The starting design is an 88-residue helical minibinder set against a co-chaperone DjlA N-terminal domain-containing protein from Candidatus Cloacimonadota.

Target sequence: MFNLKNLFQNTDSDELVDKESPEKKIQIATCALFLEIANSDEHFSDQERNAIIDILKKEFSLSEEEVHALIEKSEYTLDESIDLWQFTNLINHNFSDEEKTKVLENLWKIIYADEKLDAHEDYLAHKISNLLRLPHKTLIETKLKVKKHAKRN

Starting binder sequence: GREAEIRRRLRRVKRIYERLLAIIARNGEDAVERVDAALAEQRRIIDEVGERFGLEPGDPTLFPFFDYYFKARFAARRFRRWRREAAQ

Modelled complex:
Amino acid sequence: MFNLKNLFQNTDSDELVDKESPEKKIQIATCALFLEIANSDEHFSDQERNAIIDILKKEFSLSEEEVHALIEKSEYTLDESIDLWQFTNLINHNFSDEEKTKVLENLWKIIYADEKLDAHEDYLAHKISNLLRLPHKTLIETKLKVKKHAKRN
Amino acid sequence: GREAEIRRRLRRVKRIYERLLAIIARNGEDAVERVDAALAEQRRIIDEVGERFGLEPGDPTLFPFFDYYFKARFAARRFRRWRREAAQ
Repeated sequence: MFNLKNLFQNTDSDELVDKESPEKKIQIATCALFLEIANSDEHFSDQERNAIIDILKKEFSLSEEEVHALIEKSEYTLDESIDLWQFTNLINHNFSDEEKTKVLENLWKIIYADEKLDAHEDYLAHKISNLLRLPHKTLIETKLKVKKHAKRN
Repeated sequence: GREAEIRRRLRRVKRIYERLLAIIARNGEDAVERVDAALAEQRRIIDEVGERFGLEPGDPTLFPFFDYYFKARFAARRFRRWRREAAQ
């Protein structure tokens, strides 16, 4: 028998990353959001993976090896999480509105990496934007900005 | 009408979530496979609602459906990790 409390009782995901530096905590939280978007339709395409790698290298000035380690750590952290709130909470406490807007812009870049938008990806972008306390206007503006630079859908 | 059919399909997605939790609680030999099948069924229903009623990505009509789907997905992920650790 599996105890269902384990699904909803937080083992305190703050403890999952508490031993990491503040900078690393933010990297893990950001990467976790990117991974959840990319995995939302049960296909993690090469285009989405390459987009995540490129974004993380650029935004955090990481080597490719460091990005692969970050992705692995973020996957383990996601596996222990009950929802996205703890990741967005870390970002809210540490990022300005401009930095959070960049996170949302990067989410749209990942979504449009294979030039397709589906309903579950759009839902997650809306949910993450709300959890980051960004105005709906910002969500729409970042979507349009990224869509303009992508190939046609 | 349209609202009643949408509500019926939402109740189905909710019941699948509840069944997924029962499968997890029982923790039978095939629980992971059955949990994955439950997620796939939820997704199929959501896709059918979107197509049947011409709902575009971002339509808030679908948000309660996705609320159940992603709750189920997080539960399944934690359960699969627990099963892997128990097998070790």

All structures and effects described here come from computer prediction, not experiment. The binder's first helix meets the target's hydrophobic N-terminal stretch, including Phe2, Leu7 and Phe8. Its second helix places Arg43 by target Asp118. Its third runs from the target's His120 and Tyr123 to an acidic patch around Glu36, Asp79 and Glu80. Each round mutates the parent, the best binder so far.

Q: What do F66Y and A75L, both in the third helix, do to the starting design?

A: The variant ranks lower. Tyr66 touches the same target residues as Phe66 (Ala119, His120 and Tyr123), while Leu75 reaches target Leu7 and Phe8. Binder Arg73 and Arg78 lose hydrogen bonds to the target's backbone, so the added bulk may unsettle the helix.

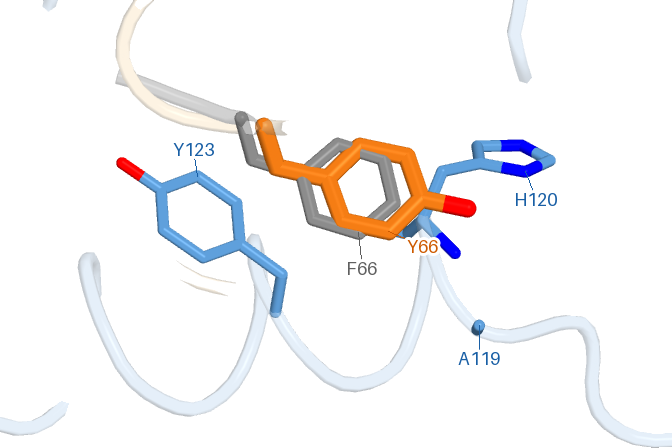
F66Y beside target Ala119, His120 and Tyr123, with the old side chain gray, the new one orange and target residues blue. Here and below, any dashes link polar atoms that lie close in one sampled model; a bond that most other predictions lack is treated as absent in the text.

Q: How does the design respond to F66M with F70T?

A: The predicted effect is positive, and this becomes the parent. Met66 keeps the contacts of Phe66. Thr70 trades a ring lying against target His120, Tyr123 and Leu124 for a hydrogen bond to His120. Binder Arg73 gains contact with His120 and a salt bridge to target Glu36. The smaller threonine may make room, though neither mutation is tested alone.

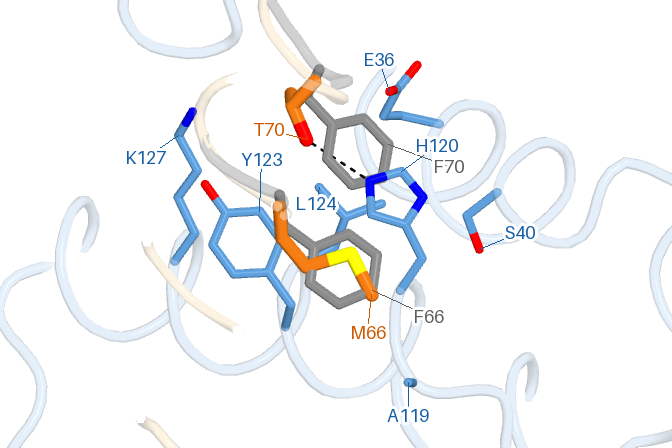
F70T and F66M near target Glu36, His120, Tyr123 and Leu124.

Q: What follows from A25I and M66S?

A: The modelled interaction gets weaker. In the first helix, Ile25 still touches target Leu4 but lacks alanine's backbone hydrogen bond to Phe2. Ser66 hydrogen-bonds to target His120 yet loses Ala119, suggesting it is too small to cover this patch.

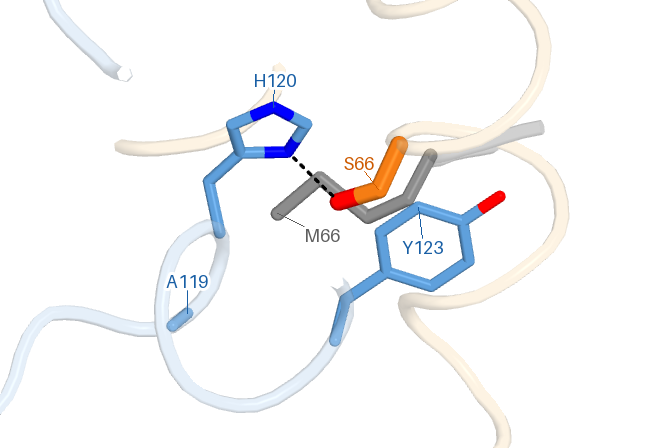
M66S beside target Ala119, His120 and Tyr123.

Q: How do R73P and R78T fare?

A: The variant ranks far lower, and the prediction cannot place it reliably. In the parent, Arg73 pairs with target Glu36 and bonds to the backbone of Asn39, while Arg78 bonds to the backbones of Asn6 and Gln9. Neither replacement has that reach or charge, and proline probably distorts the third helix.

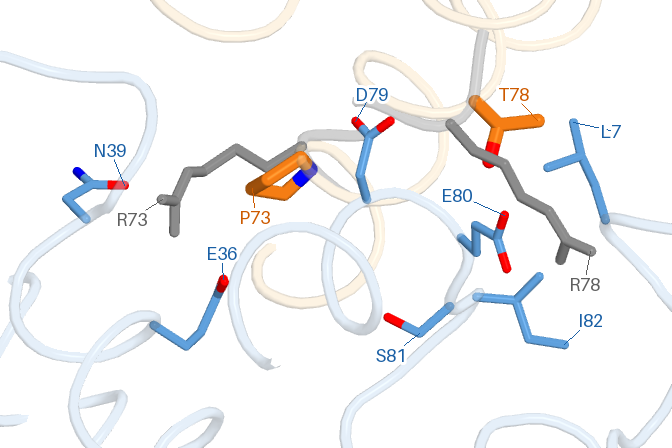
R78T and R73P with target Leu7, Glu36, Asn39 and Ile82.

Q: What happens with R43Y and Y69R?

A: The calculation strongly disfavors them. Tyr43 touches target Asp41 and hydrogen-bonds to Asp118, but the salt bridge is gone. Arg69 exchanges tyrosine's hydrogen bond to target Glu42 for one to the backbone of Ser40. A neutral hydrogen bond may be a poor substitute for a charge pair.

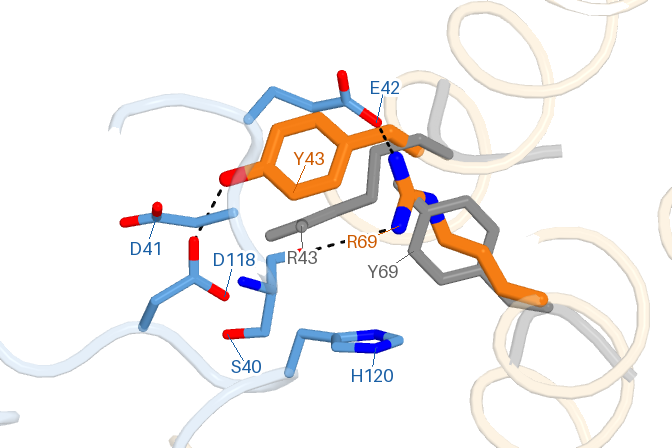
R43Y and Y69R among target Ser40, Asp41, Glu42, Asp118 and His120.

Q: What is the effect of D67E with F79L?

A: This variant is predicted to bind more weakly. Glu67 loses aspartate's hydrogen bond to target Tyr123 and only grazes the ring. Leu79 still meets target Phe2, but binder Ile24 loses Phe2 and Leu4, hinting that the neighboring hydrophobic cluster loosens.

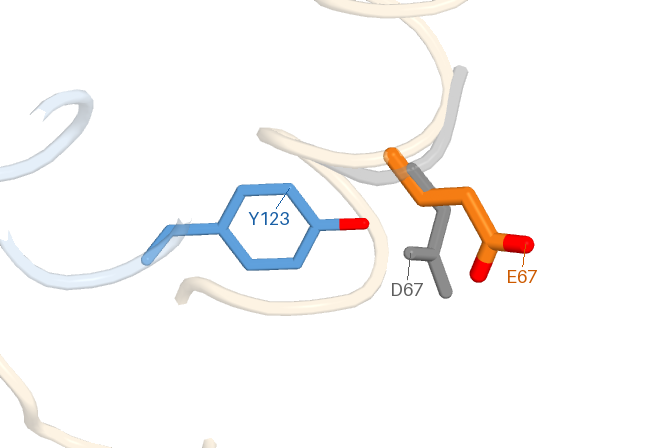
D67E next to target Tyr123.

Q: Where do L21E and R43E leave the design?

A: It ranks much lower. Glu21 sets a charge against target Phe8, where leucine offered a hydrophobic partner. Glu43 loses the bridge to target Asp118 and makes no lasting contact, plausibly because like charges repel.

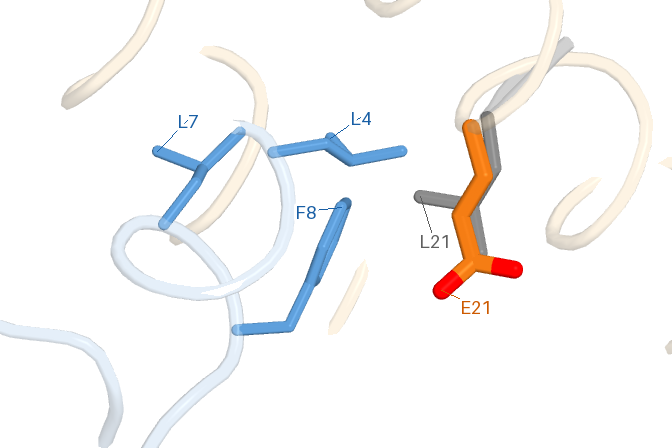
L21E facing target Leu4, Leu7 and Phe8.

Q: What comes of A25P and R78Q?

A: The predicted effect is negative. Pro25 keeps target Leu4 but loses the backbone bond to Phe2. Gln78 stays against target Leu7 and bonds to the backbone of Glu80, giving up Asn6, Gln9 and Ile82. The shorter side chain seems less able to span both target segments.

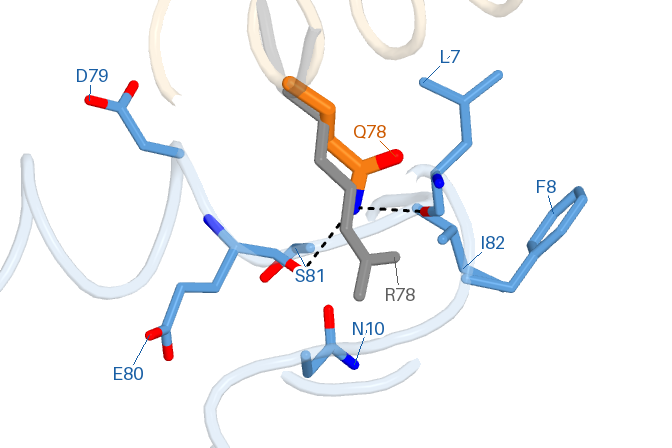
R78Q between target Leu7, Glu80 and Ile82.

Q: How are L62M and F79I received?

A: The modelled interaction gets much weaker. Leu62, in the third helix, only brushes target Ala119, and Met62 has no stable partner. Ile79 still touches target Phe2. These small contact changes do not explain so large a drop, though β-branched isoleucine may suit the helix poorly.

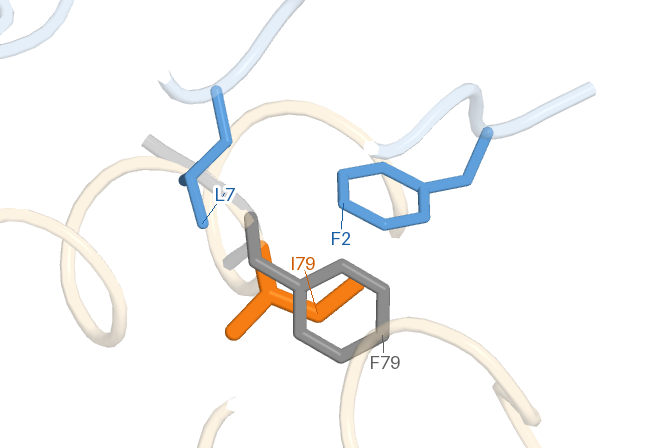
F79I near target Phe2 and Leu7.

Q: And L62M paired with R77Y?

A: The pair is heavily disfavored, and no dependable binding arrangement emerges. The parent's Arg77 forms a salt bridge with target Glu36 and lies along Leu78 and Asp79. Tyrosine cannot supply that charge, but Met62 may share the blame.

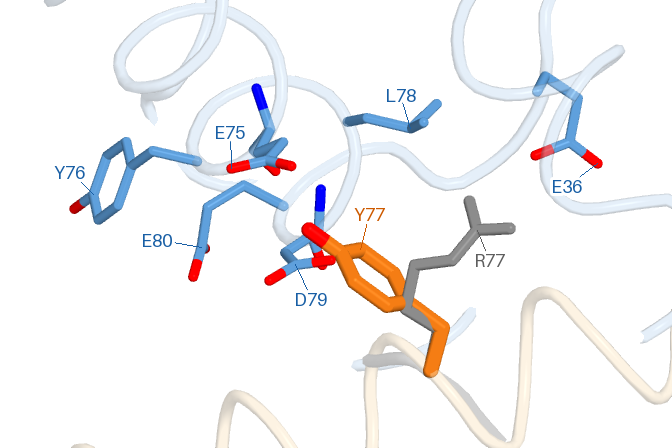
R77Y laid onto the parent's pose, near target Glu36, Leu78 and Asp79.

Q: What do M66F and F79Y do?

A: The variant ranks higher and becomes the parent. The restored Phe66 covers target Ala119, His120 and Tyr123 as methionine did, and Tyr79 keeps a ring against target Phe2. Binder Thr70 loses its bond to His120, so that bond appears dispensable. The contacts do not reveal the source of the gain.

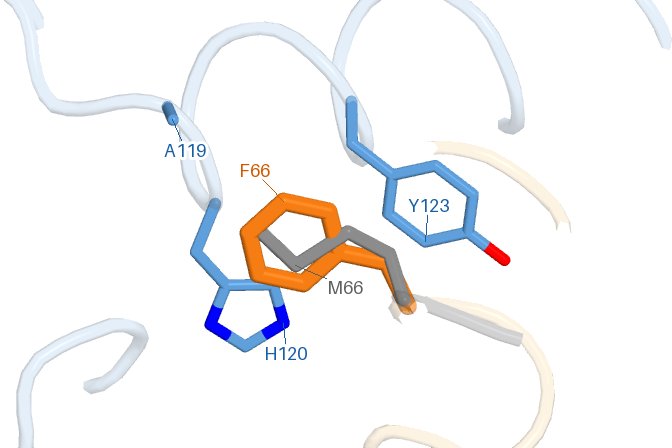
M66F against target Ala119, His120 and Tyr123.

Q: What results from R43M and F74L?

A: Predicted binding is far weaker. Met43 cannot pair with target Asp118. Phe74, midway along the third helix, nestles among target Glu36, Leu78, Ser81, Ile82, Asp83 and Leu84, whereas Leu74 retains only Ile82 and Asp83. It probably underfills the pocket.

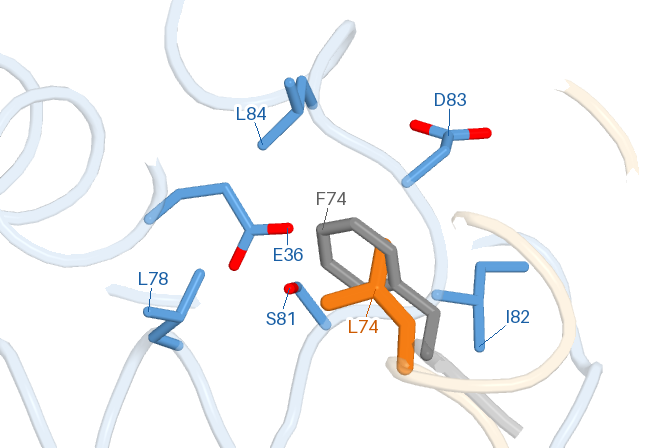
F74L amid target Glu36, Leu78, Ser81, Ile82, Asp83 and Leu84.

Q: How does the design handle L21M and F74Y?

A: It ranks lower. Met21 shifts from target Phe8 to Leu4 and Leu7. Tyr74 gains a hydrogen bond to target Glu36 but loses Leu78, Ser81 and Ile82, so its hydroxyl may pull the ring out of position.

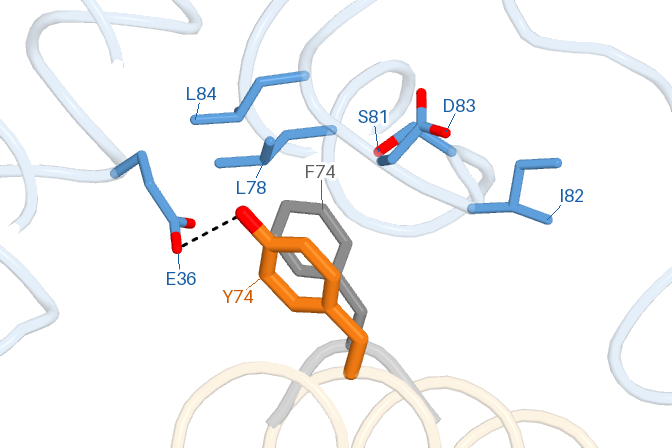
F74Y amid target Glu36, Leu78, Ile82 and Leu84.

Q: What about A25V with R81M?

A: The ranking hardly moves, and the parent stays. Val25 touches target Leu4 without the backbone bond to Phe2. Met81, late in the third helix, still lies along target Asp79 and Glu80 but gives up Tyr76 and the Glu80 salt bridge. Neither the bond nor the bridge looks essential.

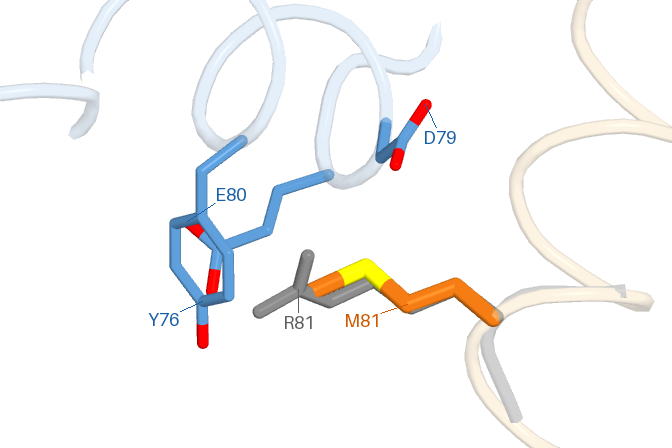
R81M alongside target Tyr76, Asp79 and Glu80.

Q: What does D67E do alongside E85F?

A: The predicted effect is about neutral, so the parent is kept. This time Glu67 holds the hydrogen bond to target Tyr123 and adds a salt bridge to Lys127. Phe85 removes a like charge near target Glu80 but finds no partner. Glutamate's showing here suggests that F79L contributed to the earlier decline with D67E.

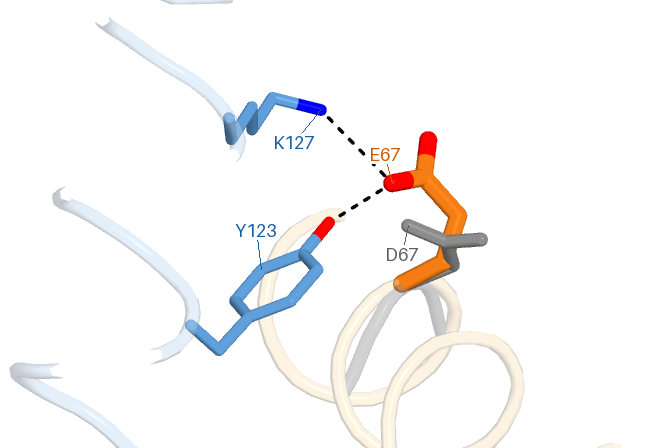
D67E with target Tyr123 and Lys127.

Q: How do R43Q and R77Y turn out?

A: The modelled interaction weakens sharply. Gln43 only skims target Glu42, and Tyr77 only skims Glu36. The salt bridges to target Asp118 and Glu36 vanish together, consistent with these acidic sites needing positive partners.

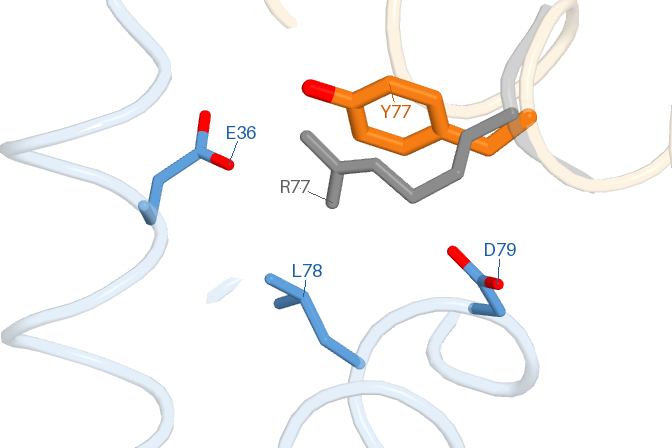
R77Y near target Glu36, Leu78 and Asp79.

Q: What changes with G58S and F63Y?

A: The variant ranks about level with the parent, which is retained. Loop residue Ser58, like glycine, makes only glancing contact. Tyr63 keeps target Tyr123 and His126 and adds a hydrogen bond to Asp122, while binder Pro57 loses Asp122. The gain and loss may cancel.

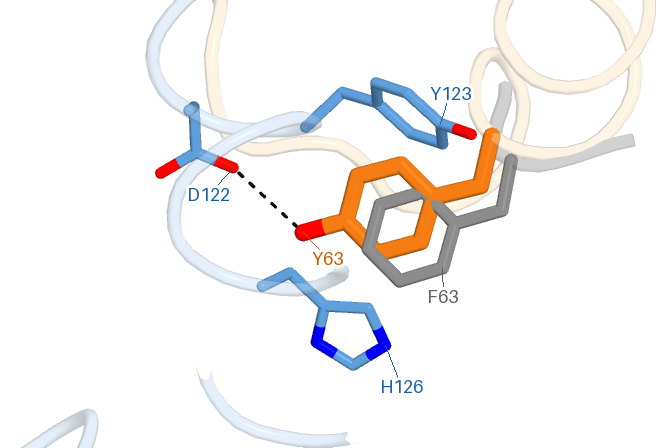
F63Y beside target Asp122, Tyr123 and His126.

The best design overall comes from round 11. It differs from the start only by F70T and F79Y, yet ranks far higher, with a confidently predicted interface.

Final binder sequence: GREAEIRRRLRRVKRIYERLLAIIARNGEDAVERVDAALAEQRRIIDEVGERFGLEPGDPTLFPFFDYYTKARFAARRYRRWRREAAQ

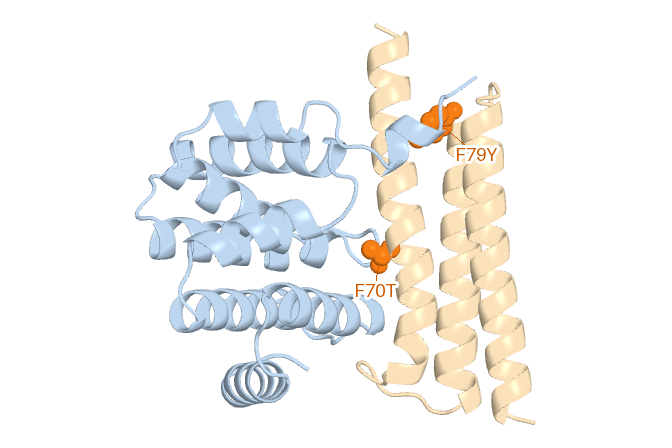
The final complex, with the target pale blue, the binder pale orange and the changed side chains as orange spheres.

Because mutations come in pairs, what this target wants at each position is an inference. The predictions favor arginines at binder position 43, facing target Asp118, at 73 and 77, facing Glu36, and at 78, reaching the target's N-terminal backbone. They favor Phe74 in the pocket by target Ile82 and Leu84, Leu21 against Phe8, and an aromatic ring at 79 against Phe2. Along target His120 and Tyr123, they favor phenylalanine or methionine at 66, with a small threonine at 70. Binder positions 58, 63, 81 and 85 appear more tolerant.

The predictions argue against replacing those key arginines, shrinking or hydroxylating Phe74, and putting an aliphatic residue at 79, a charge at 21, methionine at 62 or proline in the interface helices.